# Editing a minibinder against a phage tail assembly chaperone

The target is phage tail assembly chaperone protein (E, or 41 or 14) from *Desulfobaculum bizertense*, possibly a single domain of it.

Target sequence: MSVEITLSEAVTVKGVVYEALTMREPRVRDSLNADKFKGSDGEKEVRMFASLCEVPPEVFYDMTLPDFKKVQDAFSGFFS

Starting binder sequence: SKVDPALAREMRGKLAEKAKRKGLAPPEDLSINELRDVVRDFILEEEPDAREAHALAEAIAEAGYKASFEEEDDEAYVVLEAPSGQEIWFQAVN

Backbone model:
Amino acid sequence: MSVEITLSEAVTVKGVVYEALTMREPRVRDSLNADKFKGSDGEKEVRMFASLCEVPPEVFYDMTLPDFKKVQDAFSGFFS
Amino acid sequence: SKVDPALAREMRGKLAEKAKRKGLAPPEDLSINELRDVVRDFILEEEPDAREAHALAEAIAEAGYKASFEEEDDEAYVVLEAPSGQEIWFQAVN
């Protein structure tokens, strides 16, 4: 099962335009793999989202905060 | 920097096994979305290290797709380029 996230403001990374993301269903392993990254909690979260959406992490660094909230909400939706 | 041909052949075989398990055509005959699904399964199930990820990218390229191996911040990636130009990034476990 996956969830689509439509961005209100598209993000461009290396000439590639991202207007939407598709997040695959997270597993505990995804969180554990992100925890191996040396960085802040925010950086680990971005790395996990990038892996789940199969996009470069830079997509999230340039994302607006409202669109990032949509990504966080999509992730949280799997916990129900 | 240079991929071991035996490792690339091993990766190609595992890729074919995963495609077959999903009821799909051989790797060289997949749509980009089917290839994305097969590569995702490969990465999640095999948990390739950087050398194996490099060999996997080579195996995918040899099957006729735009694929590359990228390293950034001590992390390894298999990158597919869809016909649209969109890049699909798979993070290696190590």

Every structure and binding effect described here is a computational prediction rather than a measurement.

## Trial 1: Val93→Trp

Val93→Trp, in the binder's C-terminal loop, is predicted to boost binding. Valine only grazes the target's Asn33 and Lys36, whereas tryptophan rests against both, probably because its broad ring can span the gap to that helix. The binder's Asp73 also gains contact with the target's Phe37. Trp93 joins the baseline, the best design so far.

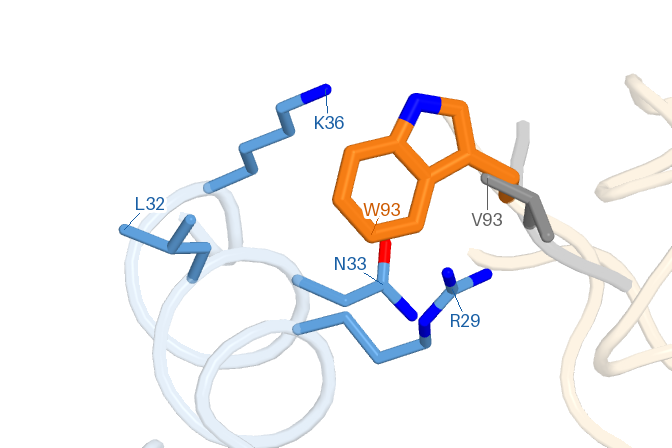
Val93→Trp near the target's Arg29, Leu32, Asn33 and Lys36, with the old side chain gray, the new one orange and target residues blue. In every panel, a dashed line is a polar contact in that particular model; only those that persist from model to model count as bonds in the text.

## Trial 2: Arg40→Ile

In the binder's second helix, Arg40→Ile is predicted to diminish binding sharply. Arginine forms a salt bridge with the target's Glu54, which a short, uncharged isoleucine cannot do. The variant has no reliable bound arrangement, suggesting that this bridge helps anchor the complex. Arg40 stays.

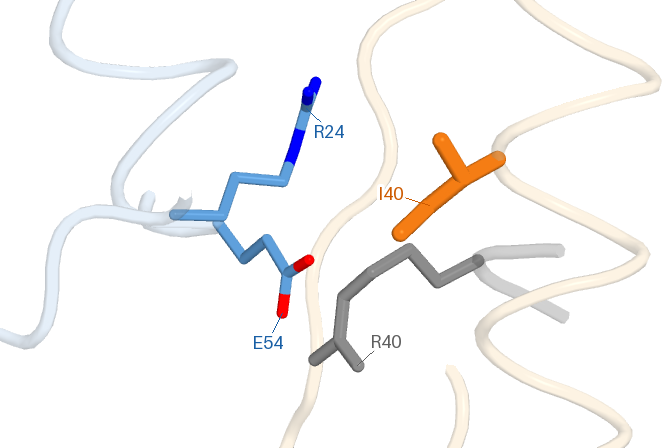
Arg40→Ile, shown with the target's Arg24 and Glu54.

## Trial 3: Gln91→Arg

The prediction for Gln91→Arg, on the binder's third strand, is diminished binding. Glutamine hydrogen-bonds to the target's Asn33. Arginine bonds to that residue's backbone and leans against Asn33 and Ser51, so lost contact is not an obvious explanation. The cost may come from placing a positive charge near the target's Arg47. The edit is dropped.

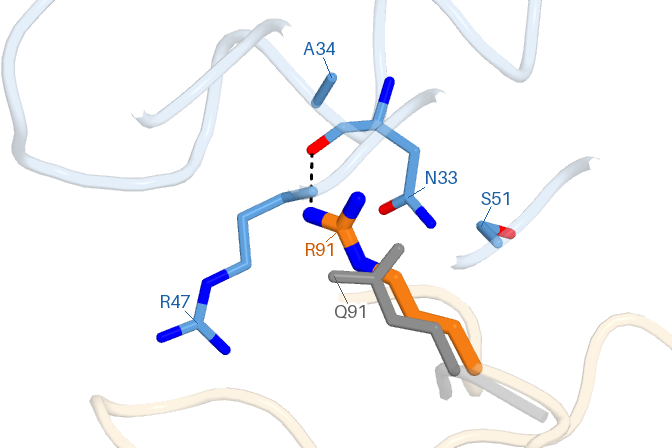
Gln91→Arg among the target's Asn33, Ala34, Arg47 and Ser51.

## Trial 4: Asn94→Val

Changing the binder's last residue, Asn94→Val, is predicted to diminish binding. Asparagine brushes the target's Asn33 and Lys36, while valine makes no lasting contact. Elsewhere, the binder's Glu75 meets the target's Arg47, but Asp73 and Gln86 lose touch with the target's Phe37 and Val16. Valine, branched close to the backbone, may shift how the binder sits. The baseline keeps Asn94.

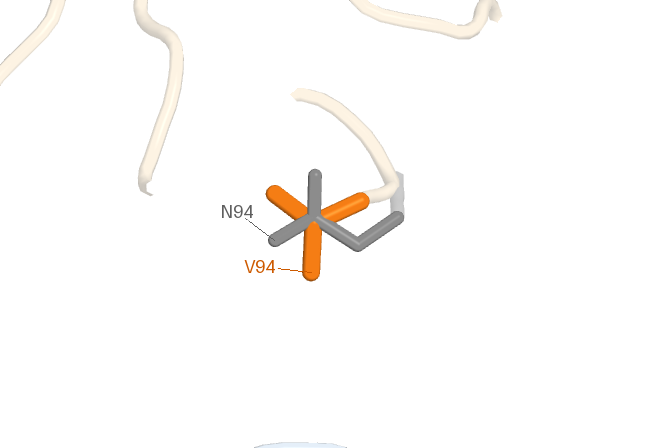
Asn94→Val, with the old binder laid onto the new pose and no target residue near enough to draw.

## Trial 5: Arg40→Lys, Tyr77→Gly, Gln86→Glu and Ala92→Gly

Together, Arg40→Lys, Tyr77→Gly, Gln86→Glu and Ala92→Gly are predicted to diminish binding greatly. In the baseline, Arg40 pairs with the target's Glu54, Tyr77 hydrogen-bonds to its Arg47, Gln86 lies against its Val16, and Ala92 skims its Asn33. The variant cannot be placed on the target with confidence.

Lysine keeps the charge but lacks arginine's forked tip, and the glycines could loosen the second strand and terminal loop. No single edit can be blamed, and none is kept.

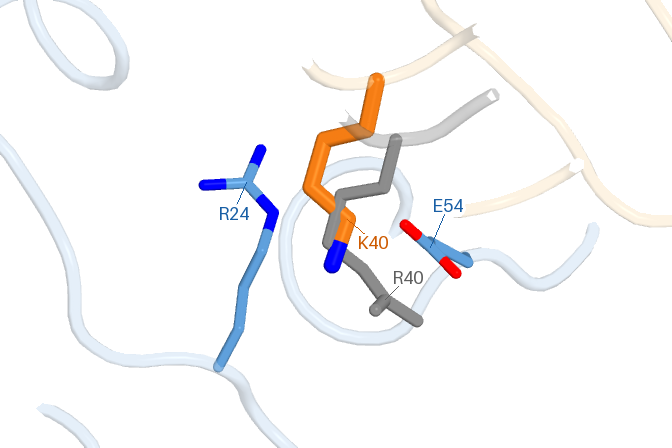
Arg40→Lys beside the target's Arg24 and Glu54.

## Trial 6: Lys2→Pro, Glu47→Leu, Asp74→Gly and Gln91→Met

Together, Lys2→Pro, Glu47→Leu, Asp74→Gly and Gln91→Met are predicted to boost binding. Binder loop positions 2 and 74 have no persistent target contact before or after. In the loop at binder position 47, leucine replaces a salt bridge to the target's Arg29 with close contact against the same residue. Met91 gives up glutamine's hydrogen bond to the target's Asn33 and settles against its Arg47 and Ser51. The binder's Ala92 also gains a backbone hydrogen bond to Asn33.

Arginine offers a hydrocarbon stem as well as a charge, which may explain why nonpolar neighbors suit it. The credit cannot be divided, and all four edits enter the baseline.

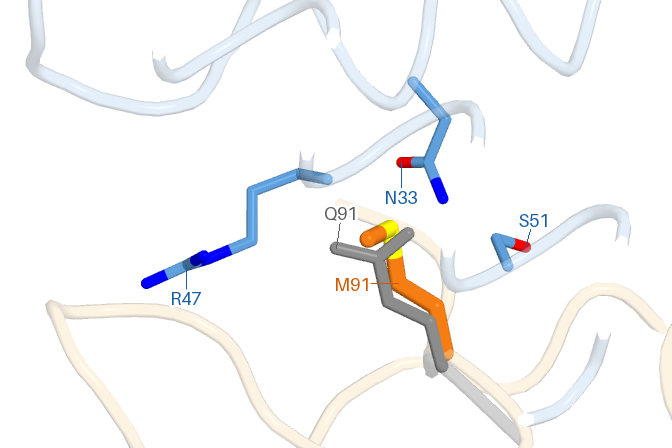
Gln91→Met with the target's Asn33, Arg47 and Ser51.

## Trial 7: Arg36→His, Asp73→Ile, Trp89→Val and Trp93→Met

Predicted binding is greatly diminished by Arg36→His, Asp73→Ile, Trp89→Val and Trp93→Met together. In the second helix, His36 makes a hydrogen bond to the target's Glu54 where arginine made a salt bridge. Ile73 loses aspartate's contact with the target's Phe37 and its bridge to Arg47, although the binder's Glu75 gains such a bridge.

Val89 holds the backbone bond to Glu54 but no longer reaches the target's Pro57, and Met93 keeps the target's Asn33 but loses its Arg29. The binder's Leu44 and Asn94 lose backbone hydrogen bonds too. With losses so widespread, the cause is unresolved, and the set is discarded.

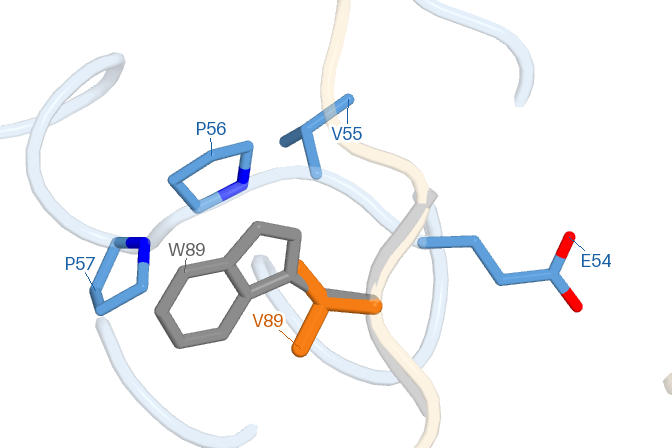
Trp89→Val alongside the target's Glu54, Val55, Pro56 and Pro57.

## Trial 8: Glu75→Leu

On the binder's second strand, Glu75→Leu is predicted to boost binding greatly. Glutamate touches the target's Phe37, while leucine nestles among Lys36, Phe37 and Arg47. An aromatic ring and the stems of lysine and arginine likely offer a better home to a nonpolar side chain than to a carboxylate.

The neighbors adjust as well. The binder's Glu72 meets Phe37 and is no longer near the like-charged target Glu58, and Met91 reaches the target's Asn33. Asp73 loses its salt bridge to Arg47 but gains a backbone-to-backbone hydrogen bond with the target's Lys38. Leu75 is carried forward.

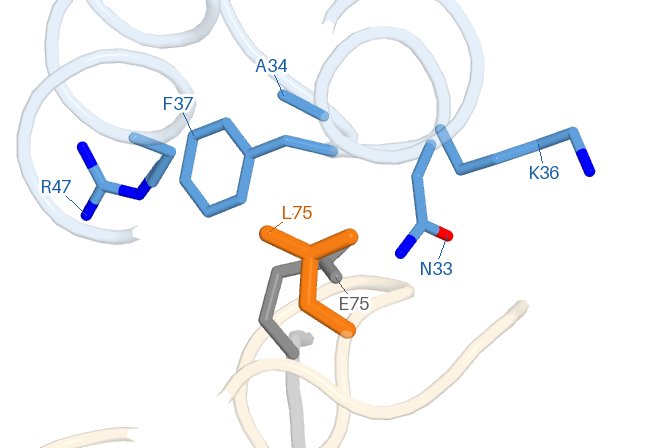
Glu75→Leu amid the target's Asn33, Ala34, Lys36, Phe37 and Arg47.

## Trial 9: Arg40→His

Arg40→His is predicted to diminish binding steeply. Histidine touches the target's Arg24 and hydrogen-bonds to its Glu54, but arginine's salt bridge is gone, and the binder's Leu44 loses contact with Arg24. As with isoleucine, a shorter and mostly neutral residue seems unable to replace a long, positive one. The baseline is unchanged.

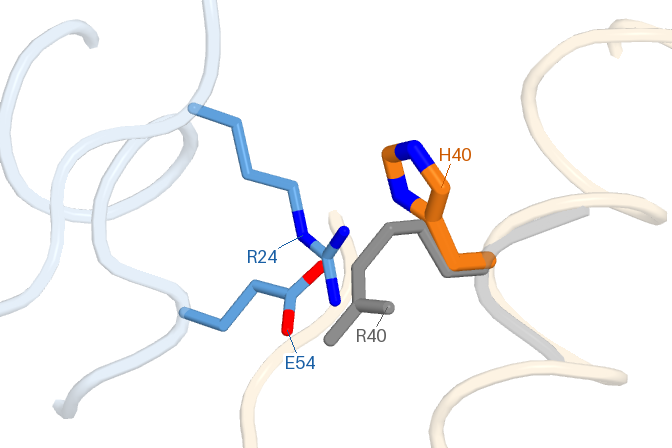
Arg40→His next to the target's Arg24 and Glu54.

## Trial 10: Leu44→Phe, Asp73→Trp, Glu87→Arg and Met91→Glu

The combination of Leu44→Phe, Asp73→Trp, Glu87→Arg and Met91→Glu is predicted to diminish binding severely. In the baseline, Leu44 in the second helix rests on the target's Arg24, Asp73 engages its Phe37 and Lys38, Glu87 bridges to its Lys14, and Met91 sits among its Asn33, Ala34, Arg47 and Ser51.

No dependable complex emerges for the variant. Added bulk, a charge reversal facing Lys14 and a new charge at position 91 are all possible causes. None of the edits is retained.

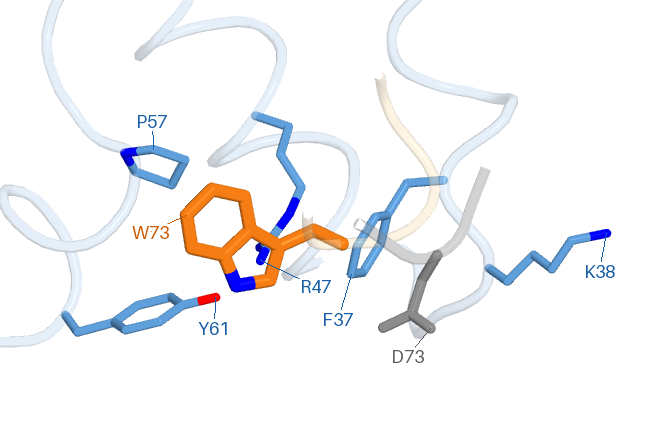
Asp73→Trp, with the variant laid onto the earlier design's pose, near the target's Phe37, Lys38, Arg47, Pro57 and Tyr61.

## Trial 11: Asn94→Gln

Asn94→Gln leaves predicted binding about the same. By now, Asn94 makes backbone hydrogen bonds to the target's Asn33 and Lys36 and lies against Lys36. Glutamine preserves these and loses only a further hydrogen bond to Asn33, which apparently matters little. Asn94 remains.

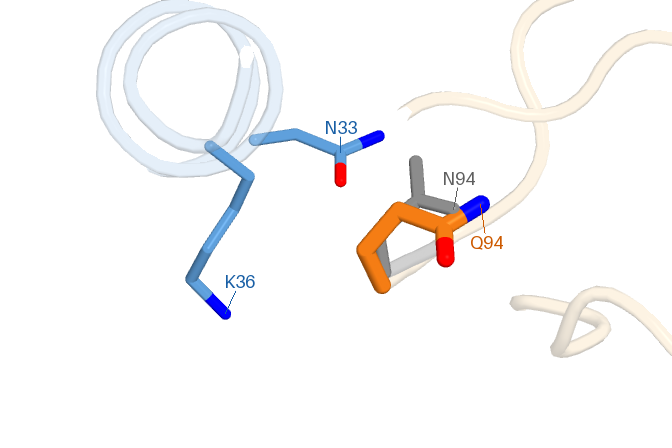
Asn94→Gln by the target's Asn33 and Lys36.

## Trial 12: Met91→Glu

On its own, Met91→Glu is predicted to diminish binding greatly. Glutamate hydrogen-bonds to the target's Asn33 and touches Ser51, but gives up methionine's fit against Ala34 and Arg47. The binder's Tyr77 gains a hydrogen bond to Arg47, while Glu72 loses the target's Phe37 and Asn94 loses a bond to Asn33.

Arginine also fared poorly here, so this site probably penalizes a partly buried charge of either sign. This edit could by itself account for much of trial 10's loss. Met91 stays.

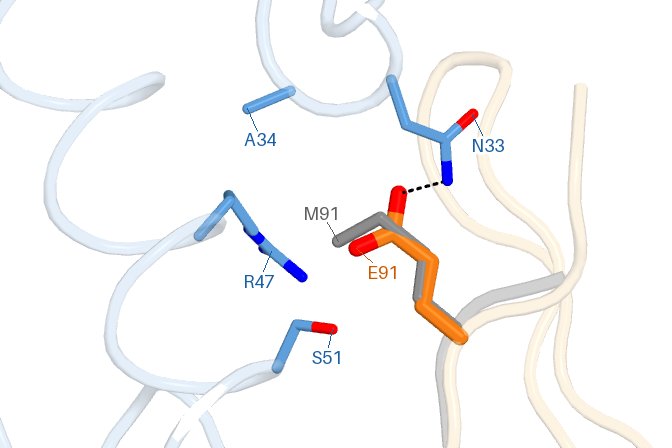
Met91→Glu surrounded by the target's Asn33, Ala34, Arg47 and Ser51.

## Trial 13: Glu87→Phe

Binding is predicted to diminish with Glu87→Phe, on the binder's third strand. The salt bridge to the target's Lys14 disappears, and the ring makes only glancing contact with the target's Tyr18, Glu54 and Pro56. That seems too little to repay the lost charge pair, and Glu87 is kept.

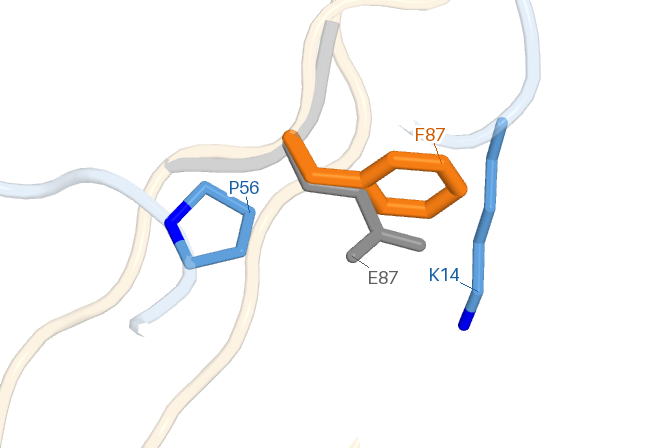
Glu87→Phe with the target's Lys14 and Pro56.

## Trial 14: Trp89→His

Further along that strand, Trp89→His is predicted to leave binding essentially unchanged. Histidine no longer reaches the target's Pro57, but still covers Val55 and Pro56 and keeps the backbone-to-backbone hydrogen bond with Glu54. These shared contacts appear to matter more than tryptophan's extra reach. The baseline retains Trp89.

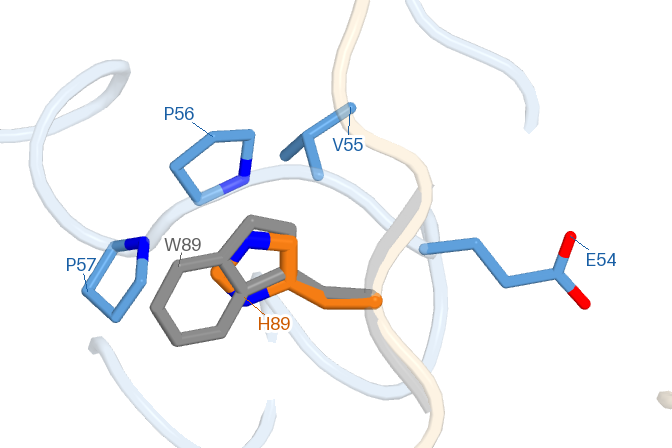
Trp89→His along the target's Glu54, Val55, Pro56 and Pro57.

## Trial 15: Asn94→Met

Little change in binding is predicted for Asn94→Met. Methionine loses asparagine's snug contact with the target's Lys36 and the additional bond to Asn33, yet the backbone hydrogen bonds to both survive. This position seems to work mainly through its backbone, which valine, tried on an earlier baseline, may have positioned less well. The edit is not adopted.

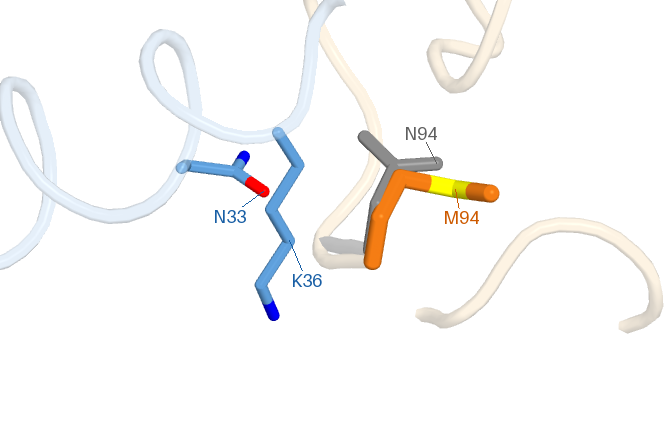
Asn94→Met close to the target's Asn33 and Lys36.

## Trial 16: Leu47→Met, Asp73→Asn, Glu87→Ala and Met91→Phe

Applied together, Leu47→Met, Asp73→Asn, Glu87→Ala and Met91→Phe are predicted to diminish binding heavily. Met47 still lies against the target's Arg29, and Asn73 preserves the contacts with its Phe37 and Lys38. Ala87 forfeits the bridge to the target's Lys14. Phe91 keeps the target's Arg47 and Ser51 and adds Ala50, but leaves Asn33 and Ala34.

The missing bridge plausibly contributes, given trial 13, and a rigid ring may fit less well than flexible methionine. Neither effect is isolated here, and the baseline stands.

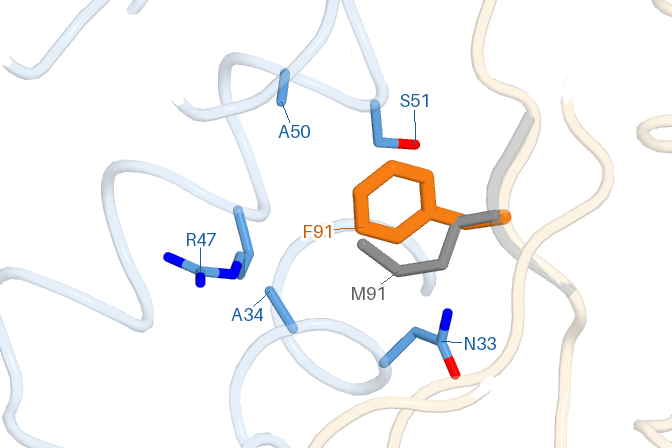
Met91→Phe among the target's Asn33, Ala34, Arg47, Ala50 and Ser51.

## The resulting design

The best design is the one from trial 8, carrying Lys2→Pro, Glu47→Leu, Asp74→Gly, Glu75→Leu, Gln91→Met and Val93→Trp. It is predicted to bind far better than the starting binder, with a confidently modelled interface.

Final binder sequence: SPVDPALAREMRGKLAEKAKRKGLAPPEDLSINELRDVVRDFILEELPDAREAHALAEAIAEAGYKASFEEEDGLAYVVLEAPSGQEIWFMAWN

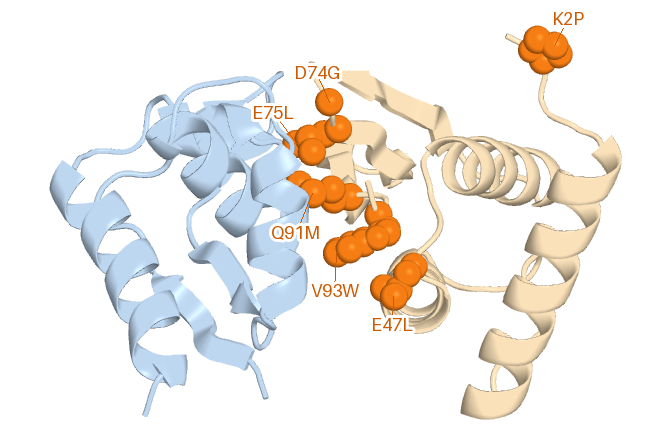
The whole final complex, with the target pale blue, the binder pale orange and side chains that differ from the start as orange spheres.

## What this target wants from a binder

Around the target's Glu54, the predictions favor long, positive side chains. The binder's Arg36 and Arg40 both form salt bridges there, though only Arg40 was tested alone. They also favor an acid at binder position 87, facing the target's Lys14.

Along the target's stretch from Arg29 to Phe37, and at its Arg47 and Ser51, they favor nonpolar side chains: leucine at binder position 75, flexible methionine at 91 and a broad tryptophan at 93. Leu47 fits this pattern, but its own contribution is unknown.

Backbone hydrogen bonds from binder positions 73, 89, 92 and 94 complete the core contacts. Position 89 tolerates tryptophan or histidine, and 94 accepts asparagine, glutamine or methionine.

The predictions argue against replacing Arg40 with a short, neutral residue, trading Glu87 for a hydrophobic one, putting either charge at 91, or ending on valine. Above all, a basic patch on this target does not automatically call for an acid: beside its Lys36 and Arg47, leucine is predicted to serve far better than glutamate.